The binder covers a largely helical patch on its target, a YCII-related domain-containing protein. Small alanine and glycine residues lie around a histidine there, with methionines and a loop toward one end and arginines toward the other. All effects on binding described here, like the structures behind them, are computed, not measured.

Target sequence: MKHYCCRLLAPRATFPGDMTPAEAAAMHEHAGYWRERMREGKVVVFGPVRDPVGAWGLAVLQLPDDEEPAALIDGDPVIRAGLGFRFEIHPMQAVLPESSRG

Starting binder, 92 residues: SAEEIRARMERISERLIEGVQELLARFIREYPGFESDGTVFVYWLGEGKVAVSFYPEVNGEDKSQPMFFPVSEDTVDEIIEKVEEKLEEIVQ

The two are predicted to dock like this:
Amino acid sequence: MKHYCCRLLAPRATFPGDMTPAEAAAMHEHAGYWRERMREGKVVVFGPVRDPVGAWGLAVLQLPDDEEPAALIDGDPVIRAGLGFRFEIHPMQAVLPESSRG
Amino acid sequence: SAEEIRARMERISERLIEGVQELLARFIREYPGFESDGTVFVYWLGEGKVAVSFYPEVNGEDKSQPMFFPVSEDTVDEIIEKVEEKLEEIVQ
Repeated sequence: MKHYCCRLLAPRATFPGDMTPAEAAAMHEHAGYWRERMREGKVVVFGPVRDPVGAWGLAVLQLPDDEEPAALIDGDPVIRAGLGFRFEIHPMQAVLPESSRG
Repeated sequence: SAEEIRARMERISERLIEGVQELLARFIREYPGFESDGTVFVYWLGEGKVAVSFYPEVNGEDKSQPMFFPVSEDTVDEIIEKVEEKLEEIVQ
């Protein structure tokens, strides 16, 4: 298993305080997408991060050695919507609780 | 102040999340075939509006909802009542 820190970046510094209805609908689909990836065993944890410099999204992935994170990222409805969201992807080492080990 | 406004938004969000989570837990107990993992997100849309997202399933069918509301501290209970009405509709 390899692990990845995936950081979802907002389209602008004033986000989420000025989120449009279209962006909110995309965020709803985005959360559903990652909930489903979690059911498949591919996500350790995901959720919004309250950062004083601006909120951002976190998804920590756990993937087989032969699977690349790009396909999962590109499938995210919030990316496919073309609203200016983007992901930064960083390989990471993970120490997991026993219940999260898959 | 900006700090006071942010704190108020967080209190409202917490009340909405907790209220909707309690509704989801109640519907799990009361309605056979109703399922939820308790996920609730509140997104602030600006100009005193929120999107409330939750993800129920009924008999394996996805009934995920984004619902949109104007919001203030005084309308939180009304929003929770409207979510309850939607959940009652979903289980029909």

At the start, the binder's first strand lays F41, Y43 and L45 across nonpolar target side chains. Binder residues S53, Y55 and P66 gather around the target's H28, while the binder's D37 and E57 form salt bridges with target R35 and R39, respectively. Each mutant is made from, and compared with, the parent sequence, meaning the best design so far.

## Mutant 1

What does Y to V at position 43 do to the binder?

It lowers predicted affinity. On the first strand, Y43 rests against the target's M19 and M27, and with valine the binder cannot be placed reliably. Valine is probably too short to span those methionines.

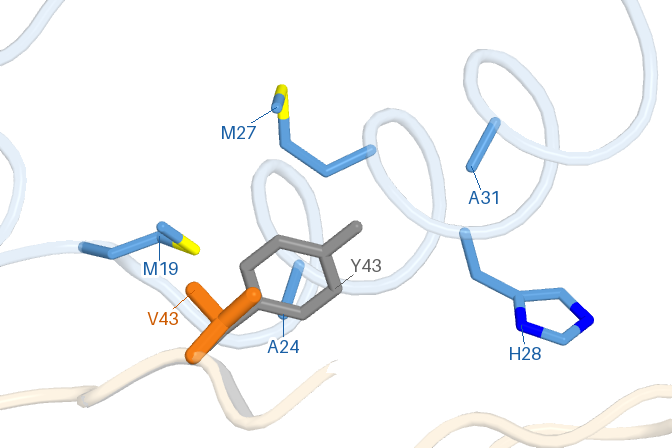
Y to V at position 43, laid onto the parent's pose near target M19, M27 and H28, with the old side chain gray, the new one orange and target residues blue. These views use one predicted model apiece and draw its polar contacts as dashes; the description keeps to bonds found in a majority of the models.

## Mutant 2

How does Y to L at position 43 fare alongside Y to F at position 55?

The mutant is predicted to bind worse, and its placement is uncertain. The binder's loop residue Y55 had hydrogen bonded to the side chain and backbone of target H28. Phenylalanine lacks the necessary hydroxyl, and leucine removes the ring beside the target's methionines, so either substitution could be responsible.

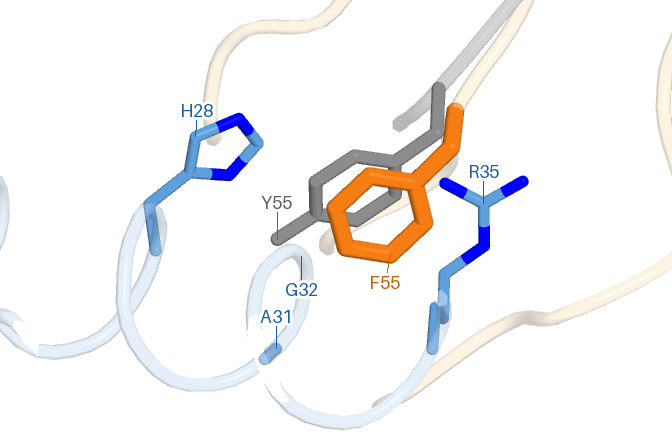
Y to F at position 55, beside target H28, A31, G32 and R35.

## Mutant 3

What follows from P to L at position 66?

Predicted affinity rises sharply, and this mutant becomes the parent sequence. On the third strand, proline met only target H28, whereas leucine also reaches A25. Elsewhere, binder L45 gains contact with target P21. The longer nonpolar side chain plausibly covers more of the helix, where the small alanine leaves room.

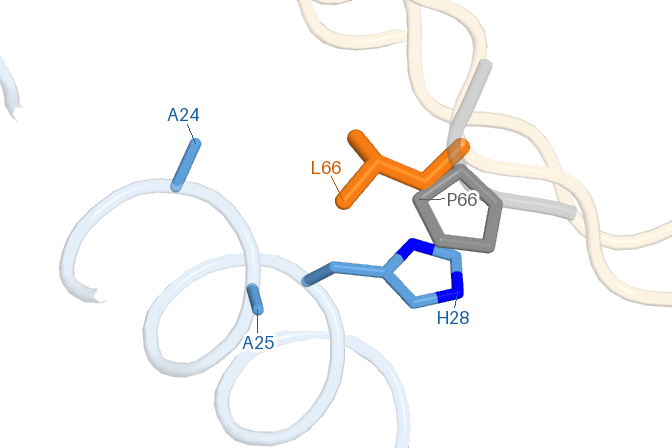
P to L at position 66, with target A24, A25 and H28.

## Mutant 4

What happens with Y to W at position 43 and F to H at position 54?

Predicted affinity is about the same, so neither is kept. In the parent sequence, Y43 lies against target M19, A24 and M27 and hydrogen bonds to the M27 backbone. Tryptophan instead meets M19, M27 and H28, suggesting that another large aromatic can serve. Binder position 54, on the second strand, only grazes H28 either way.

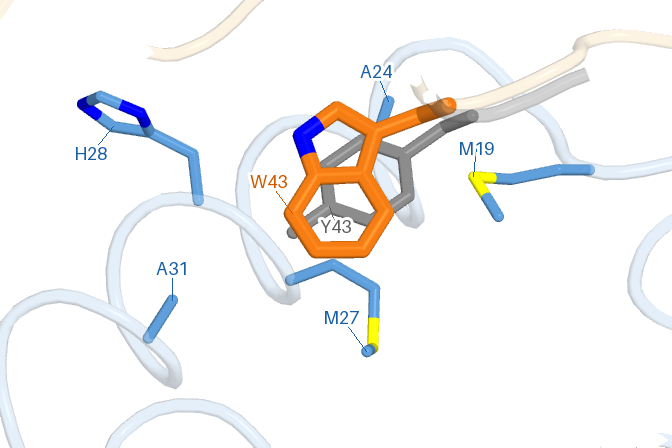
Y to W at position 43, among target M19, A24, M27 and H28.

## Mutant 5

What is the effect of F to Y at position 41?

Predicted binding hardly changes, and the parent sequence stays. This first-strand ring keeps its contact with target A31 but loses P48. Binder L45 picks up target T20, while contacts made by binder T39, Y43 and Y55 drop away. The added hydroxyl seems to bring no net benefit on this nonpolar patch.

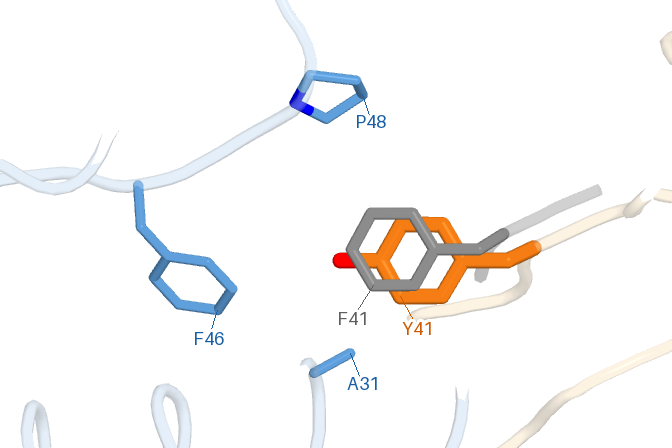
F to Y at position 41, near target A31, F46 and P48.

## Mutant 6

How does the binder respond to A to V at position 51 with Q to L at position 65?

It is predicted to bind far worse. Valine, on the second strand, sits more snugly against target A24 than alanine did, and third-strand position 65 still only brushes target H28. However, binder Y43 loses its hydrogen bond to target M27, and binder L45 leaves target P21. Extra bulk may shift the sheet, though the contacts do not clearly explain so large a fall.

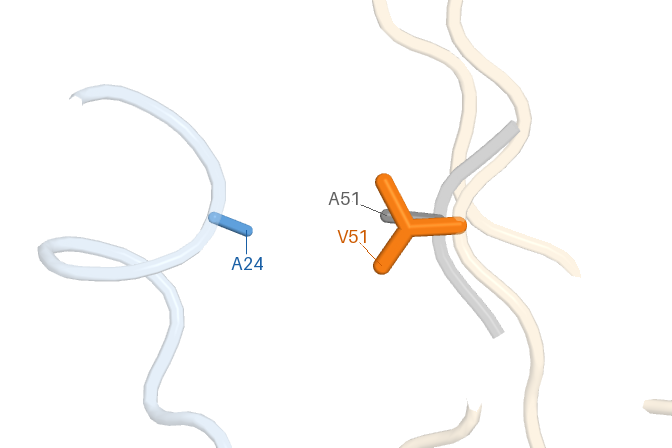
A to V at position 51, facing target A24.

## Mutant 7

What comes of T to S at position 39?

Predicted affinity is essentially unchanged, and threonine is retained. This loop residue leans on target R35, which the smaller serine scarcely reaches. That contact appears to contribute little.

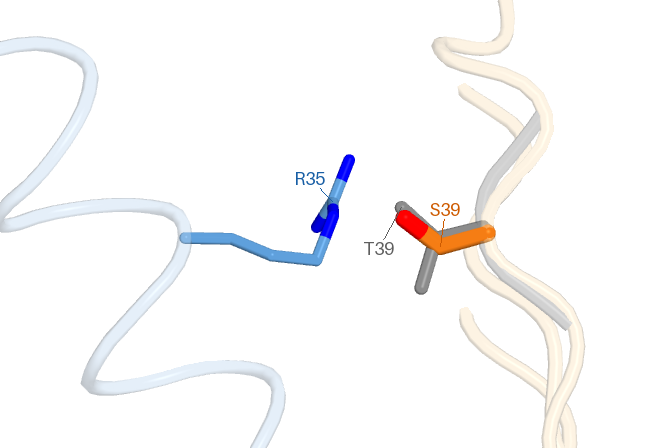
T to S at position 39, next to target R35.

## Mutant 8

What if L to F at position 45 accompanies L to R at position 66?

Predicted affinity is much lower, and no dependable bound arrangement emerges. Binder L45 had touched target P21, and binder L66 had covered target A25 and H28. A rigid ring may crowd the first site, or arginine's charge may be costly to bury at the second; the effects cannot be separated.

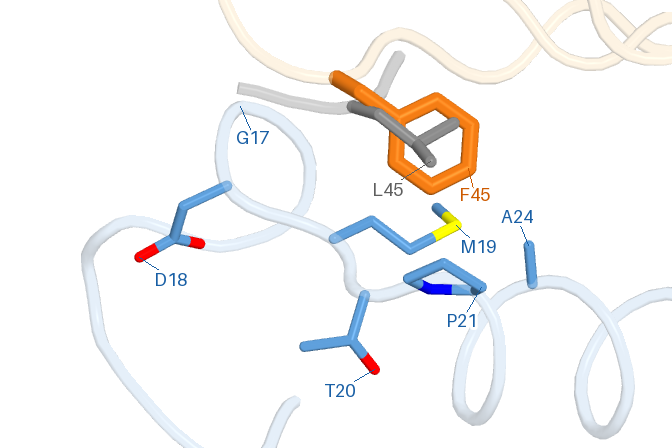
L to F at position 45, near target M19, T20, P21 and A24.

## Mutant 9

Where do W to S at position 44 and F to V at position 68 lead?

Predicted affinity falls. The binder's first-strand W44 had rested on target G17 and shared a backbone hydrogen bond with M19, whereas serine only skims that loop. On the third strand, valine gives up the hold F68 had on target P21 and A24. Both substitutions shrink an aromatic side chain, probably leaving this end of the site less covered.

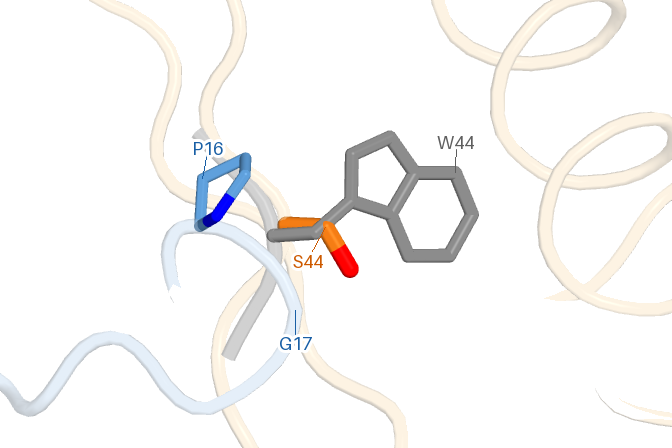
W to S at position 44, by target P16 and G17.

## Mutant 10

What results from F to L at position 41 plus L to Q at position 66?

The mutant is predicted to bind much worse. Leucine hardly reaches target A31 and P48, which the ring had covered. Glutamine contacts target A24 and H28 and hydrogen bonds to the A24 backbone, but loses A25. Other binder contacts with target M19 and P21 also go, so the new hydrogen bond apparently cannot repay the lost nonpolar packing.

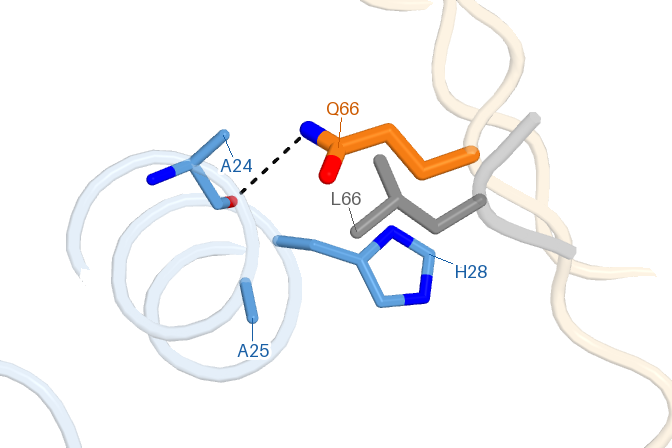
L to Q at position 66, with target A24, A25 and H28.

## Mutant 11

How do E to K at position 14 and D to L at position 37 affect binding?

Predicted affinity is lower. Binder E14, in the first helix, had formed a salt bridge with target R50, as the binder's loop residue D37 had with target R35. Lysine makes no lasting contact, and leucine touches R35 without balancing its charge. The target's arginines seem to prefer acidic partners, though neither bridge is tested alone.

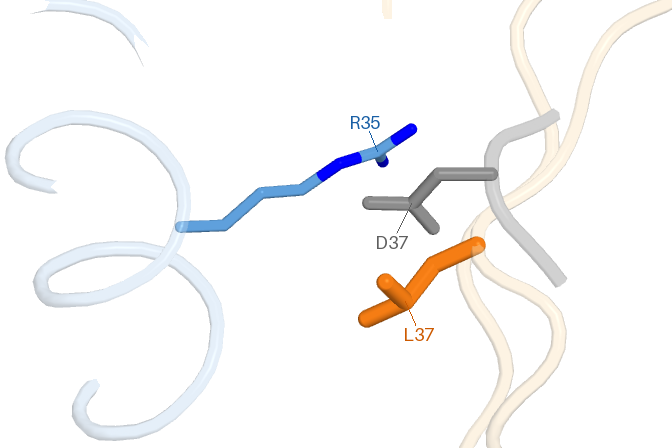
D to L at position 37, beside target R35.

## Mutant 12

What about L to F at position 45 together with Y to L at position 55?

Predicted affinity falls steeply, and the modelled complex is unreliable. Leucine cannot reproduce tyrosine's hydrogen bonds to target H28 or its flat face against A31, G32 and R35. Yet phenylalanine at binder position 45, near target P21, also appeared in mutant 8 and may contribute.

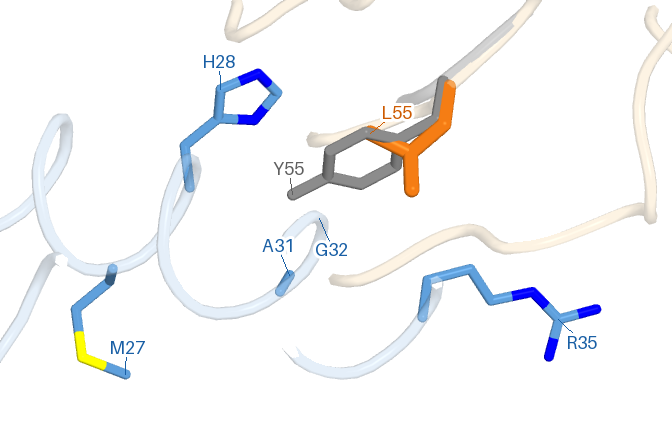
Y to L at position 55, near target H28, A31, G32 and R35.

## Mutant 13

What does Y to M at position 55 do alone?

This mutant is predicted to bind worse. Methionine preserves contact with target A31, G32 and R35 but neither lies against H28 nor hydrogen bonds to it. Since nothing else is substituted, this is the clearest suggestion that tyrosine's grip on the histidine matters.

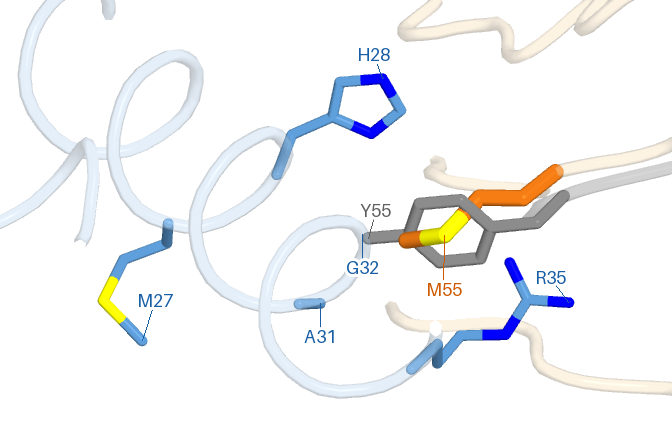
Y to M at position 55, alongside target H28, A31, G32 and R35.

## Mutant 14

What happens when E to D at position 14 joins F to Y at position 54?

Predicted affinity is higher, and both substitutions enter the parent sequence. The shorter aspartate keeps the salt bridge to target R50, and tyrosine, like phenylalanine, only grazes target H28. These contacts do not explain the gain, and neither substitution can be credited alone.

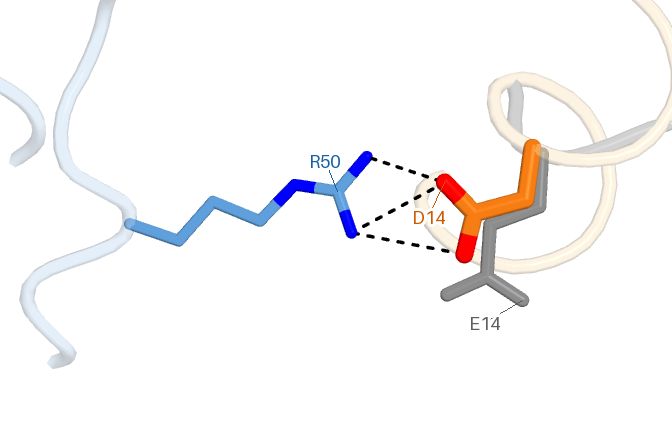
E to D at position 14, with target R50.

## Mutant 15

How does L to M at position 45 fare with Y to A at position 54?

Predicted affinity falls. Methionine meets target M19 and P21 just as leucine did, and position 54 stays at the fringe of the interface. Binder S53 gains packing with target H28, but binder Y43 loses target A24, and binder W44 loses its hold on target G17 and M19. Either methionine's flexibility or the missing ring might unsettle the first strand.

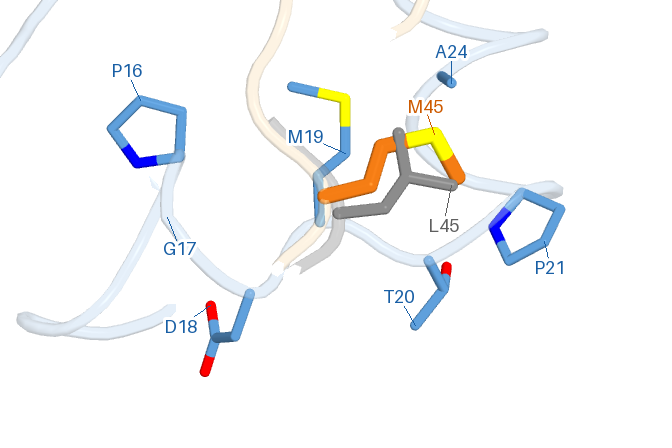
L to M at position 45, near target G17, M19, P21 and A24.

## Mutant 16

What is the outcome of Y to D at position 43 and S to R at position 53?

The mutant is predicted to bind far worse, with no trustworthy placement on the target. Aspartate puts a charge where tyrosine covered the target's nonpolar M19, A24 and M27. On the second strand, bulky arginine replaces a small hydrogen bond partner of target H28. Either mismatch could disrupt the fit.

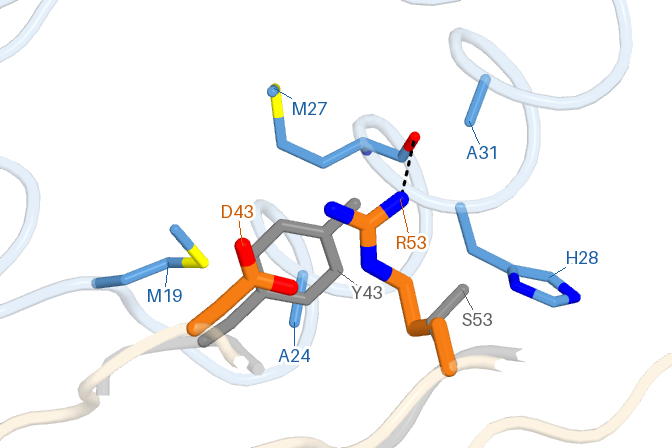
Y to D at position 43 and S to R at position 53, with target M19, A24, M27 and H28.

## Mutant 17

What do Y to I at position 43 and L to V at position 45 produce?

Predicted affinity is far lower. Both new side chains still touch target M19, but isoleucine loses A24 and M27, and valine loses P21. Between them, binder W44 lets go of the target loop. Nonpolar character alone seems insufficient here, probably because these shorter, branched side chains lack reach.

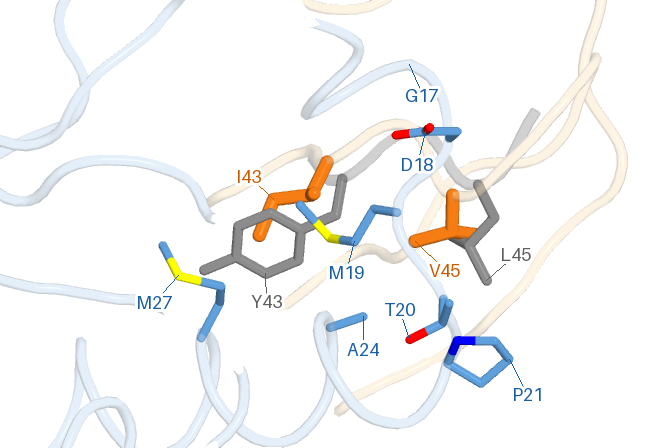
Y to I at position 43 and L to V at position 45, near target M19, P21, A24 and M27.

## The design and its target

The best design is mutant 14, which carries P to L at position 66, E to D at position 14 and F to Y at position 54. It is predicted to bind far better than the starting binder, with a confidently modelled interface.

Final sequence: SAEEIRARMERISDRLIEGVQELLARFIREYPGFESDGTVFVYWLGEGKVAVSYYPEVNGEDKSQLMFFPVSEDTVDEIIEKVEEKLEEIVQ

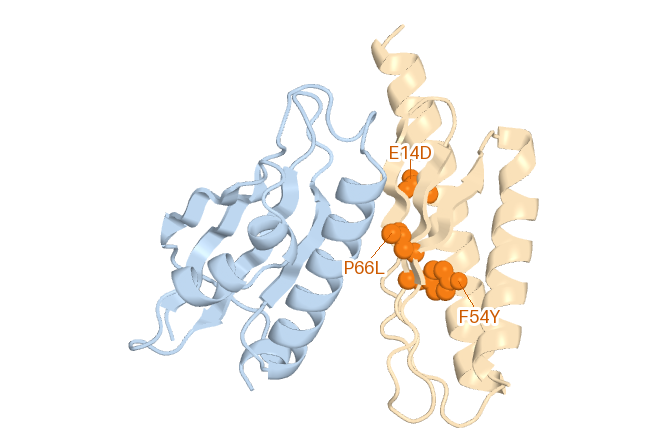
The final complex, with the target pale blue, the binder pale orange and side chains that differ from the start as orange spheres.

The predictions favor a binder that surrounds the target's H28 with leucine at position 66, tyrosine at 55 and probably a small hydrogen bonding residue at 53. Along the first strand, they favor aromatic rings at 41 and 43, where tyrosine and tryptophan, respectively, appear tolerated. Paired substitutions give less direct support for keeping binder W44, L45 and F68 over the target's G17 to P21 stretch, a ring at 54, and acidic residues at 14 and 37 facing target R50 and R35.

They disfavor shrinking the aromatics at binder positions 43 and 55 and, on the evidence of pairs, placing charged or polar side chains at 43 or 66. Adding nonpolar bulk at 51 and 65 together is also predicted to hurt. Above all, the modelled target favors nonpolar side chains sized to fit its helix, with hydrogen bonds to its histidine kept intact.